# Side-chain swaps in a minibinder against a Leptospira SET domain protein

Binding a polar, loop-rich surface is a problem of compensation. Charged groups give up water when a partner covers them, and the binder must repay that cost with hydrogen bonds, opposite charges and close nonpolar fit. Here the target is a SET domain-containing protein from Leptospira, possibly a single domain of it, and the binder is a helical protein of 83 residues. All structures and binding effects come from computation, not experiment.

Target sequence: MLLVPTYISDSPIGGFGVFAGRDIRKGELIWKYHPKTVWVITDEEMNSLPQGLREMFRTYSYQTDGKWFYCSDNSKFMNHSDDPNTKEDFTRDDSDPMGQDSATRDIAMGEELTCNYKLFDENWKIKLGSVS

Starting binder: NRPSSAADLDLSDPADRARAETDELLYELAVAIRQGNSEEANRIIDRMPNTPEVRQKIIRMLRAAIDRGFDSAEAVLERLLRQ

Computed backbone of the complex, before any changes:
């Protein structure tokens, strides 16, 4: 889940995007995994959904290791960059090193938040459309 | 690419070089885990420093992955715990 204020708006990258609701400092924790905000969906569950709901989950979930991961907050709208301003942070000395993203640089209020899809989404080539 | 705290490291210092290399391997490990690539995850772990601190961070990472449904991490964790 996002730990800083954000808002959704049209993005020059494409579709909707997530934008900083305040100034964010380099190294600030932006996102942390929480089991109540990330839904794990099996292919069987996905196929049992009504068509409109299935289309929404396929669009806004990332897929890896035979499962779909749906973020219930604004983070599902975060767009891709090869030079992202958020990145997974392994320098923290807490109990959950796999579920934390920090700012890679200072981010001004109103700047779009981005991450690298290639690190966690097996469908990244299809979603980015440049390399099939 | 180094973590955001890498700007505090002096790469002329051997200890800081070792930490930077370990942080890079942790990043590669997270990618392998998210891809379900147990063989690559095992290879990456075998390249890391064999210290209690690094070992515990890897175990926490693998347990977190299992809790999130990355089922391929179970075999990686079992192999690590036998060491």
């Amino acid at each position: 889940m996002l730990l800083v204020p954000t808002y959704i708006s049209d993005s020059p990258i494409g579709g909707f995007g997530v934008f900083a609701g305040r100034d964010i400092r380099k190294g600030e924790l932006i996102w942390k995994y929480h089991p109540k905000t990330v839904w794990v969906i099996t292919d069987e569950e996905m196929n049992s959904l009504p068509q409109g709901l299935r289309e929404m989950f396929r669009t806004y979930s990332y897929q890896t290791d035979g499962k779909w991961f749906y973020c219930s907050d604004n983070s599902k709208f975060m767009n891709h960059s090869d030079d992202p301003n958020t990145k997974e942070d392994f320098t923290r000395d807490d109990s959950d090193p796999m579920g934390q993203d920090s700012a890679t640089r200072d981010i001004a209020m109103g700047e779009e938040l981005t991450c690298n899809y290639k690190l966690f989404d097996e469908n990244w080539k299809i979603k980015l459309g440049s390399v099939s | 690419n180094r973590p955001s705290s890498a700007a505090d490291l002096d790469l002329s210092d051997p200890a800081d070089r070792a930490r930077a290399e370990t942080d890079e391997l942790l990043y590669e490990l997270a990618v392998a885990i998210r891809q379900g690539n147990s063989e690559e995850a095992n290879r990456i772990i075998d390249r890391m420093p064999n210290t209690p601190e690094v070992r515990q961070k890897i175990i926490r990472m693998l347990r977190a992955a299992i809790d999130r449904g990355f089922d391929s991490a179970e075999a990686v964790l079992e192999r690590l715990l036998r060491q």

Each candidate is built from, and compared with, the best design so far, called the reference. The first reference is the starting binder, whose placement on the target is uncertain.

## V to Q at position 31 and R to K at position 34

The binder is altered by these two swaps in its first helix, and its predicted grip on the target loosens. Glutamine puts an amide in place of a nonpolar branch, while lysine keeps the charge of arginine with fewer hydrogen-bond donors. Neither design docks reliably, so contacts cannot explain the decline. The reference stands.

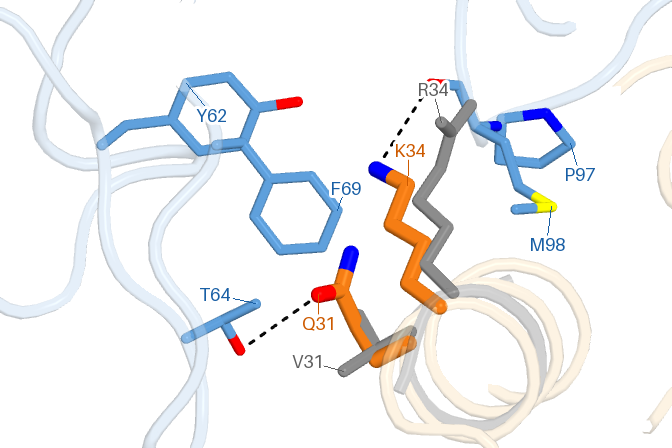
The swaps at positions 31 and 34 near target Y62, T64, F69, P97 and M98, with the old binder laid onto the new pose, old side chains in gray, new ones in orange and target residues in blue. The close-ups each come from a single predicted structure, whose polar contacts are dashed; the description keeps to bonds found in a majority of the models.

## A to R at position 18

A to R at position 18 renders the binder about as potent as before in the prediction. The swap adds a long, positive side chain to the first helix, but the placement remains uncertain and no partner can be assigned to it. A18 is retained.

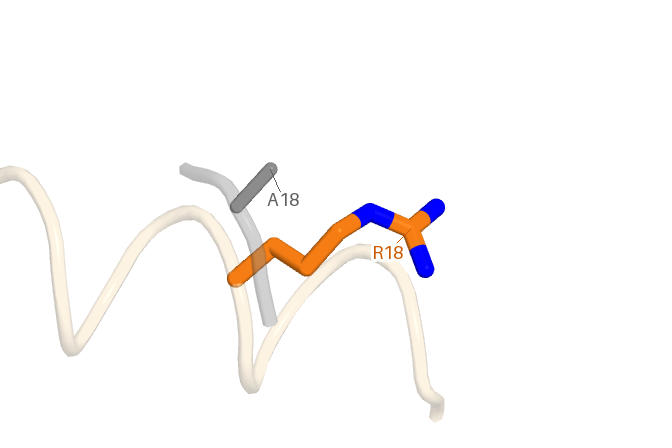
A to R at position 18, with no target residue close enough to be drawn.

## A to R at position 7 and R to W at position 68

With these swaps, computed binding comes out weaker than for the reference. A loop near the binder's N-terminus gains a positive charge, and the third helix trades one for a bulky aromatic ring. Without a settled pose for either design, the cause stays open. Both swaps are dropped.

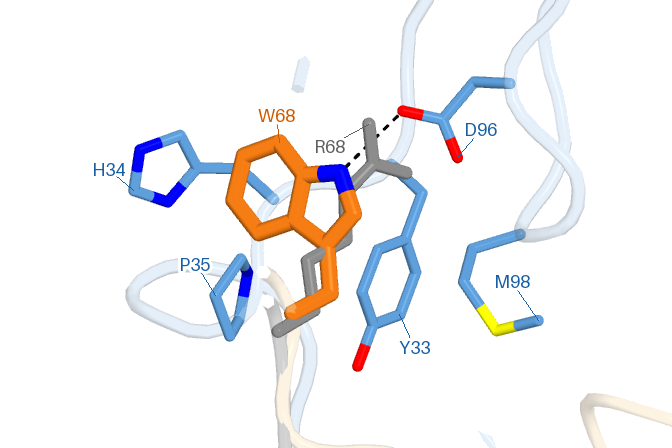
R to W at position 68 near target Y33, H34, P35, D96 and M98, with the old binder laid onto the new pose.

## Y to H at position 27 and V to K at position 31

This pair of swaps in the first helix strengthens predicted binding. The binder now takes up a defined position, in which its H27 hydrogen-bonds to target E88 and rests against both E88 and F90. Histidine plausibly suits this spot because its compact ring offers a polar nitrogen to the acid and a flat surface to the phenyl group.

Binder K31 has no lasting contact with the target, although an indirect contribution cannot be excluded. The candidate becomes the reference, with both swaps.

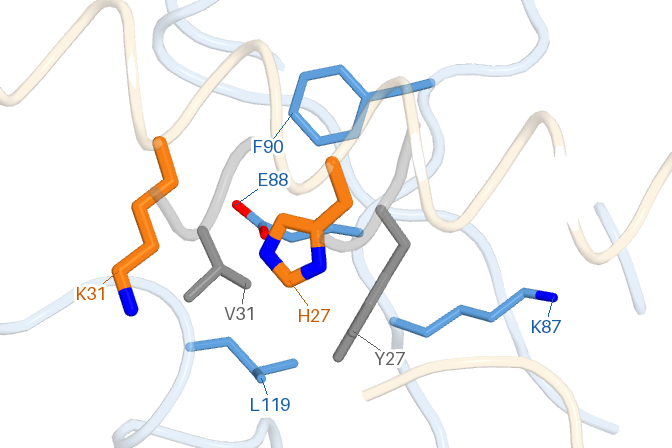
Y to H at position 27 and V to K at position 31, with target K87, E88, F90 and L119.

## R to K at position 68

In the modelled complex, the candidate with R to K at position 68 binds about as favorably as the reference. Binder R68 forms a salt bridge with target D96 and lies against Y33 and M98. Lysine keeps the bridge and the Y33 contact but leaves M98, which suggests that charge matters more here than the exact shape of arginine.

The pose also shifts. Binder H27 trades its hydrogen bond to target E88 for one to that residue's backbone and reaches K87. Binder I33 meets target M98, while A30 and R34 lose contacts with target P97. The reference keeps R68.

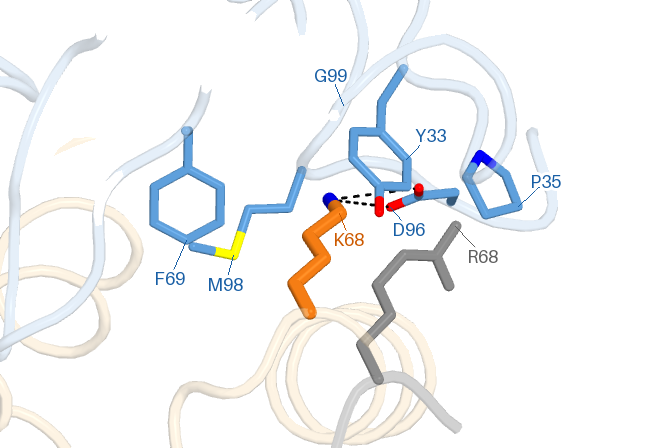
R to K at position 68, with target Y33, P35, F69, D96, M98 and G99.

## D to G at position 8

For D to G at position 8, the prediction is essentially no change in binding. Glycine removes the salt bridge between this binder loop and target K26. As the pose shifts, binder R34 gains a salt bridge with target E88 and binder R60 comes away from target D93. The new charge pair may offset the old one, or the loop's bridge may be worth little. D8 stays.

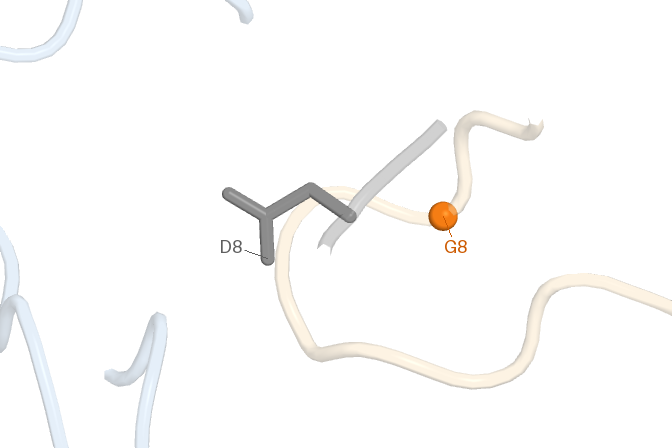
D to G at position 8, with the old binder laid onto the new pose and no target residue close enough to be drawn.

## A to N at position 30 and I to V at position 33

These two changes to the first helix loosen the binder's predicted grip. In the reference, binder A30 sits against target F90 and P97, and binder I33 grazes P97. The candidate no longer docks reliably. Asparagine may be too large and polar for the space beside those rings, and the shorter valine may fall out of reach, but the effects cannot be separated. Neither is kept.

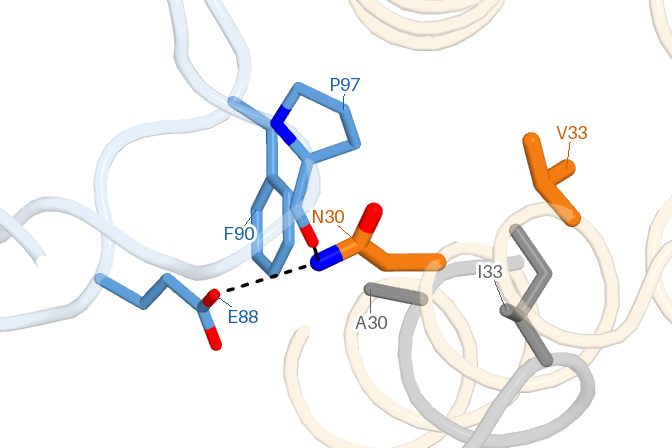
A to N at position 30 and I to V at position 33, with target E88, F90 and P97.

## A to V at position 30 and E to L at position 53

These swaps render the binder less potent in the prediction, and its placement becomes uncertain. Valine keeps position 30 nonpolar, but its branch may crowd target F90 and P97, and it favors a helix less than alanine does. Binder E53, in the third helix, has no persistent target contact, though leucine there could affect the binder itself. The reference is unchanged.

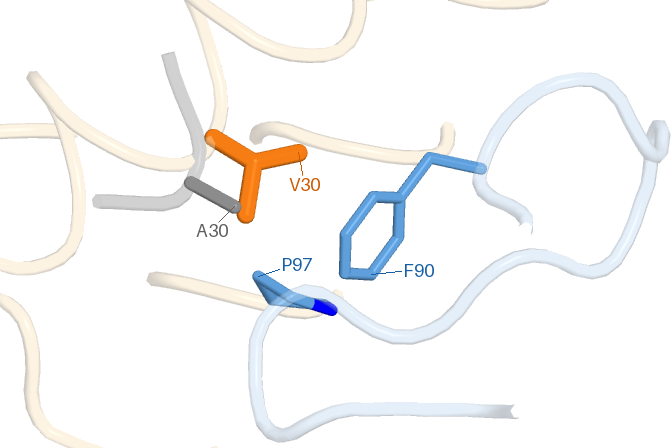
A to V at position 30, with target F90 and P97.

## D to T at position 23 and M to K at position 61

With this pair, predicted binding comes out far weaker than for the reference, and the defined pose is lost. Binder D23, in the first helix, lies against target T91. Binder M61, in the third, covers target F90 and P97. Lysine has a similar reach to methionine but brings a charge to a nonpolar patch, a likely penalty, although the threonine may also contribute. Both are discarded.

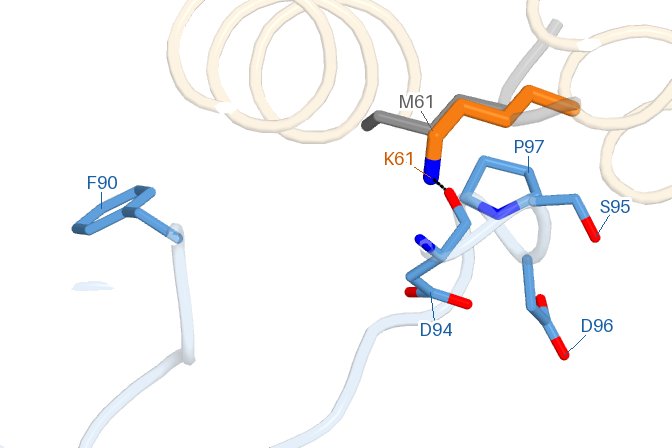
M to K at position 61, with target F90, D94, S95, D96 and P97.

## E to D at position 53 and A to L at position 65

These swaps in the third helix weaken computed binding. Binder A65 rests on target P97 in the reference, whereas the candidate has no dependable placement. Leucine may be too bulky for that gap. Position 53 has no stable contact to lose, but aspartate is a poorer helix former than glutamate and could add to the cost. The reference stands.

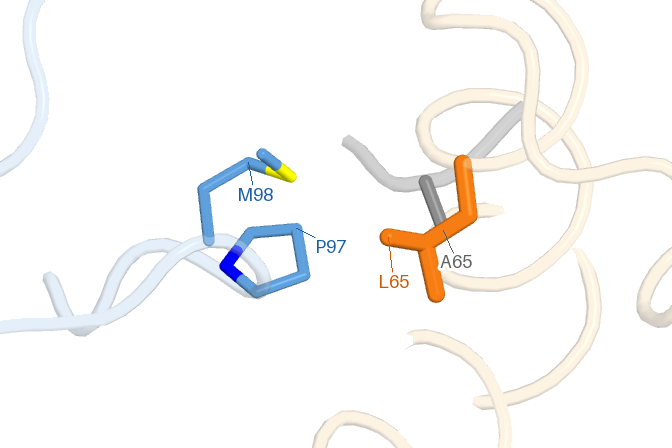
A to L at position 65, with target P97 and M98.

## A to V at position 30 and R to Y at position 60

In the model, this candidate binds less favorably than the reference and finds no settled pose. Binder R60 lies along target D93 and hydrogen-bonds to its backbone, and tyrosine removes the positive charge from beside this acidic loop. Valine again replaces the small methyl group facing target F90 and P97. The repeated decline is consistent with crowding at position 30, though valine is not tested alone. Neither swap is carried forward.

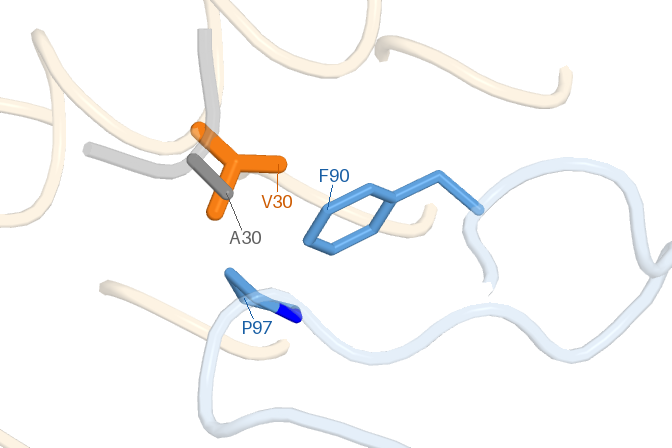
A to V at position 30, shown with target F90 and P97.

## Q to N at position 35 and R to W at position 68

The prediction for these swaps is a large reduction in binding, with no reliable pose. Binder Q35, in the first helix, only brushes target D65. Binder R68 has more to lose, since it pairs with target D96 and contacts Y33 and M98. Tryptophan cannot form the salt bridge and needs more room, making it the likelier cause, though not a proven one. Both are dropped.

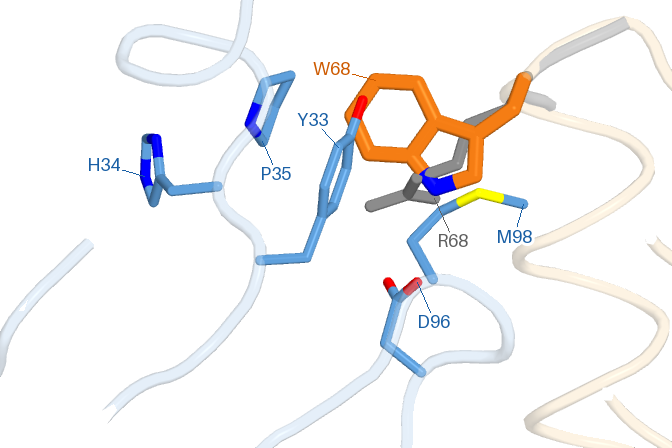
R to W at position 68 near target Y33, H34, P35, D96 and M98, with the candidate laid onto the earlier design's pose.

## G to L at position 36 and F to K at position 70

The binder is altered at two loop positions, and its predicted grip tightens greatly. The local contacts do not explain this. Binder G36 grazes target D65, while L36 has no lasting partner. Binder F70 rests on target K67 and M98, while K70 merely places a like charge near K67, which is normally unfavorable.

The pose shifts, however. Binder R34 settles against target P97 and binder A64 against D96. Binder H27 loses its hydrogen bond to target E88, and R60 loses its hydrogen bond and close fit with target D93. The gain may come from this reseating, and neither swap can be credited alone. The candidate becomes the reference.

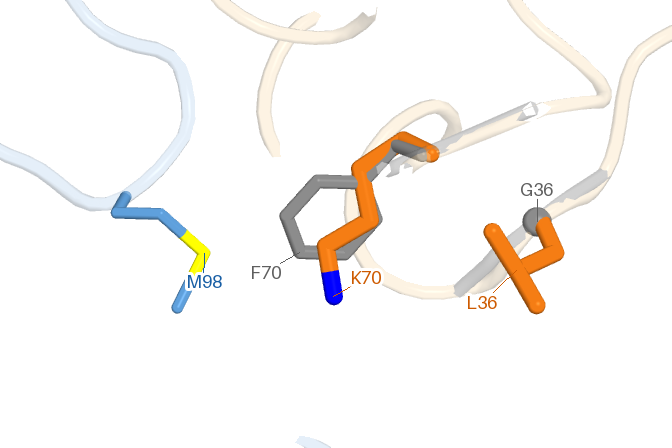
G to L at position 36 and F to K at position 70, with target M98 and the old binder laid onto the new pose.

## L to Q at position 26

L to Q at position 26 renders the binder far less potent in the prediction. Binder L26, in the first helix, presses against target F90, and with glutamine the docking becomes uncertain. The side chains are similar in size, so the loss probably reflects a polar amide taking the place of hydrocarbon against the aromatic ring. L26 is retained.

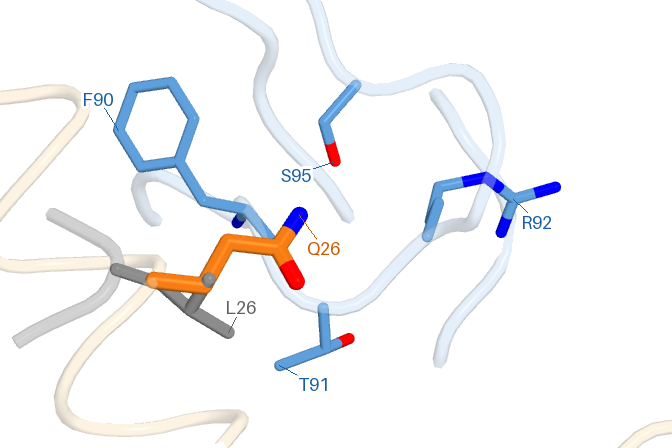
L to Q at position 26, with target F90, T91, R92 and S95.

## A to R at position 7 and R to E at position 60

With these swaps, computed binding comes out much weaker than for the reference, and the pose is no longer defined. The original contacts are light: binder A7 skims target K26, and binder R60 skims target D93 and S95. Both swaps, however, put like charges together, arginine near a lysine and glutamate near a run of aspartates. Repulsion at either place could account for the result. Neither is kept.

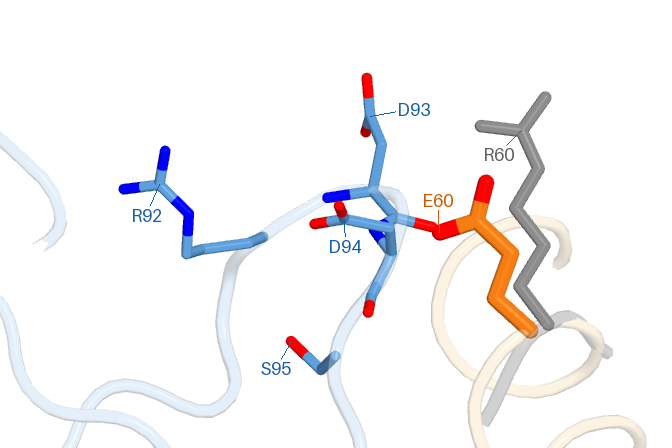
R to E at position 60 near target R92, D93, D94 and S95, with the candidate laid onto the earlier design's pose.

## I to L at position 33 and R to Q at position 68

This pair sharply weakens predicted binding and leaves the placement uncertain. Binder I33 now rests on target P97, and leucine, with its branch farther out, may fit differently. Binder R68 contacts target Y33 and pairs with D96. Glutamine is not bulky, but it is neutral, so the outcome fits a need for positive charge without isolating it. The reference stands.

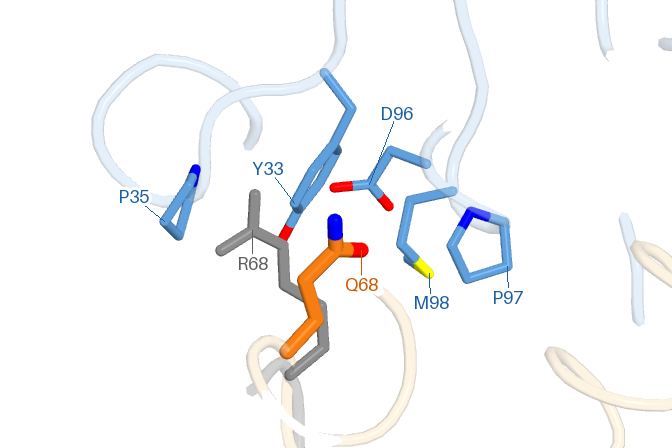
R to Q at position 68 near target Y33, P35, D96, P97 and M98, with the candidate laid onto the earlier design's pose.

## R to Q at position 60 and R to Y at position 68

In the modelled complex, this candidate binds far less favorably than the reference and has no dependable pose. The third helix loses the arginine that skims target D93 and S95 and the one that pairs with D96. Tyrosine could in principle lie against target Y33, but it cannot replace the salt bridge. Less attraction to the acidic loop is a reasonable inference. Both arginines stay.

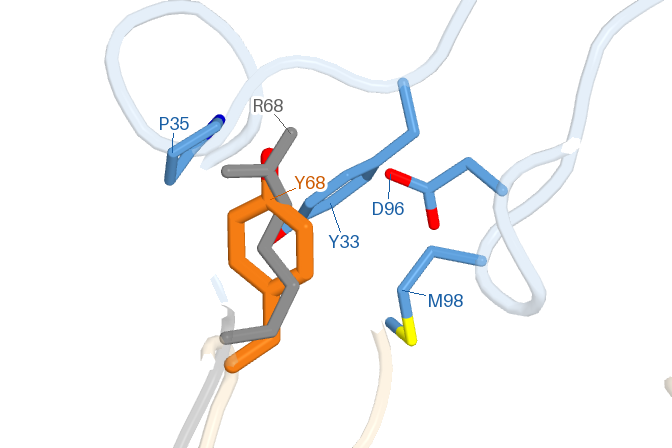
R to Y at position 68, with target Y33, P35, D96 and M98.

## A to I at position 64

For A to I at position 64, the prediction is enhanced binding. From the third helix, alanine reaches only target D96, whereas isoleucine lies against D94, D96 and P97. Binder R68 also regains its contact with target M98. The larger side chain appears to fill spare room along the loop, which offers nonpolar surface despite its acidic residues. The candidate becomes the reference.

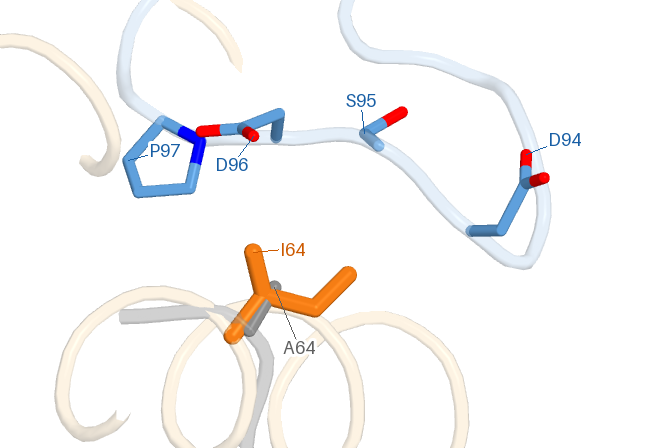
A to I at position 64, with target D94, S95, D96 and P97.

## M to S at position 61 and A to E at position 65

These two changes to the third helix greatly loosen the binder's predicted grip, and its placement becomes uncertain. Binder M61 covers target F90 and P97, which serine is probably too short and polar to do. Binder A65 lightly touches P97, and glutamate there adds bulk and a negative charge near an acidic loop. Either could be responsible, and both are discarded.

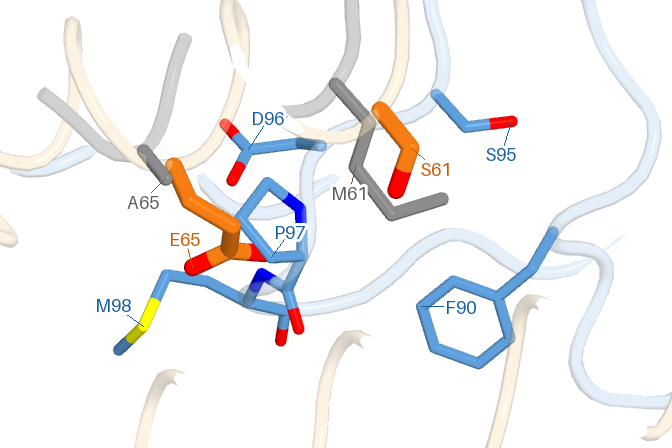
M to S at position 61 and A to E at position 65 near target F90, S95, D96, P97 and M98, with the candidate laid onto the earlier design's pose.

## The resulting design

The best design overall carries Y to H at position 27, V to K at position 31, G to L at position 36, A to I at position 64 and F to K at position 70. It is predicted to bind far better than the starting binder, with a well-defined interface.

Final binder: NRPSSAADLDLSDPADRARAETDELLHELAKAIRQLNSEEANRIIDRMPNTPEVRQKIIRMLRIAIDRGKDSAEAVLERLLRQ

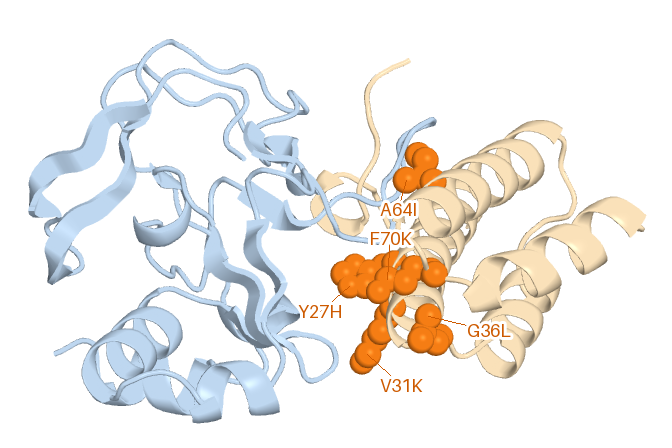
The whole final complex, with the target in pale blue, the binder in pale orange and the side chains that differ from the start as orange spheres.

## What the target asks of a binder

The predictions favor nonpolar cover for target F90 and P97, supplied by binder L26, A30, I33, M61 and I64. Single swaps give the clearest evidence, supporting leucine over glutamine at position 26 and isoleucine over alanine at position 64. Paired swaps suggest that positions 30 and 65 should stay small and position 61 long and nonpolar.

Polar contacts surround this patch. In the final model, binder H27 again hydrogen-bonds to target E88 while resting on F90. Binder R34 pairs with target D65 and hydrogen-bonds to the backbone of P97. Binder S4, D23 and K57 gather around target T91, and binder R68 pairs with target D96 while lying against Y33, P35 and M98. Position 68 appears to need a positive charge: lysine is tolerated, while every neutral replacement fares worse, though always alongside another swap. The salt bridge from binder D8 to target K26 seems dispensable, and the predicted benefit that comes with L36 and K70 has no direct contact to explain it.

The predictions argue against polar or charged side chains facing target F90 and P97, extra bulk at binder positions 30 and 65, and removing or reversing the positive charges that face the target's acidic loop from D93 to D96.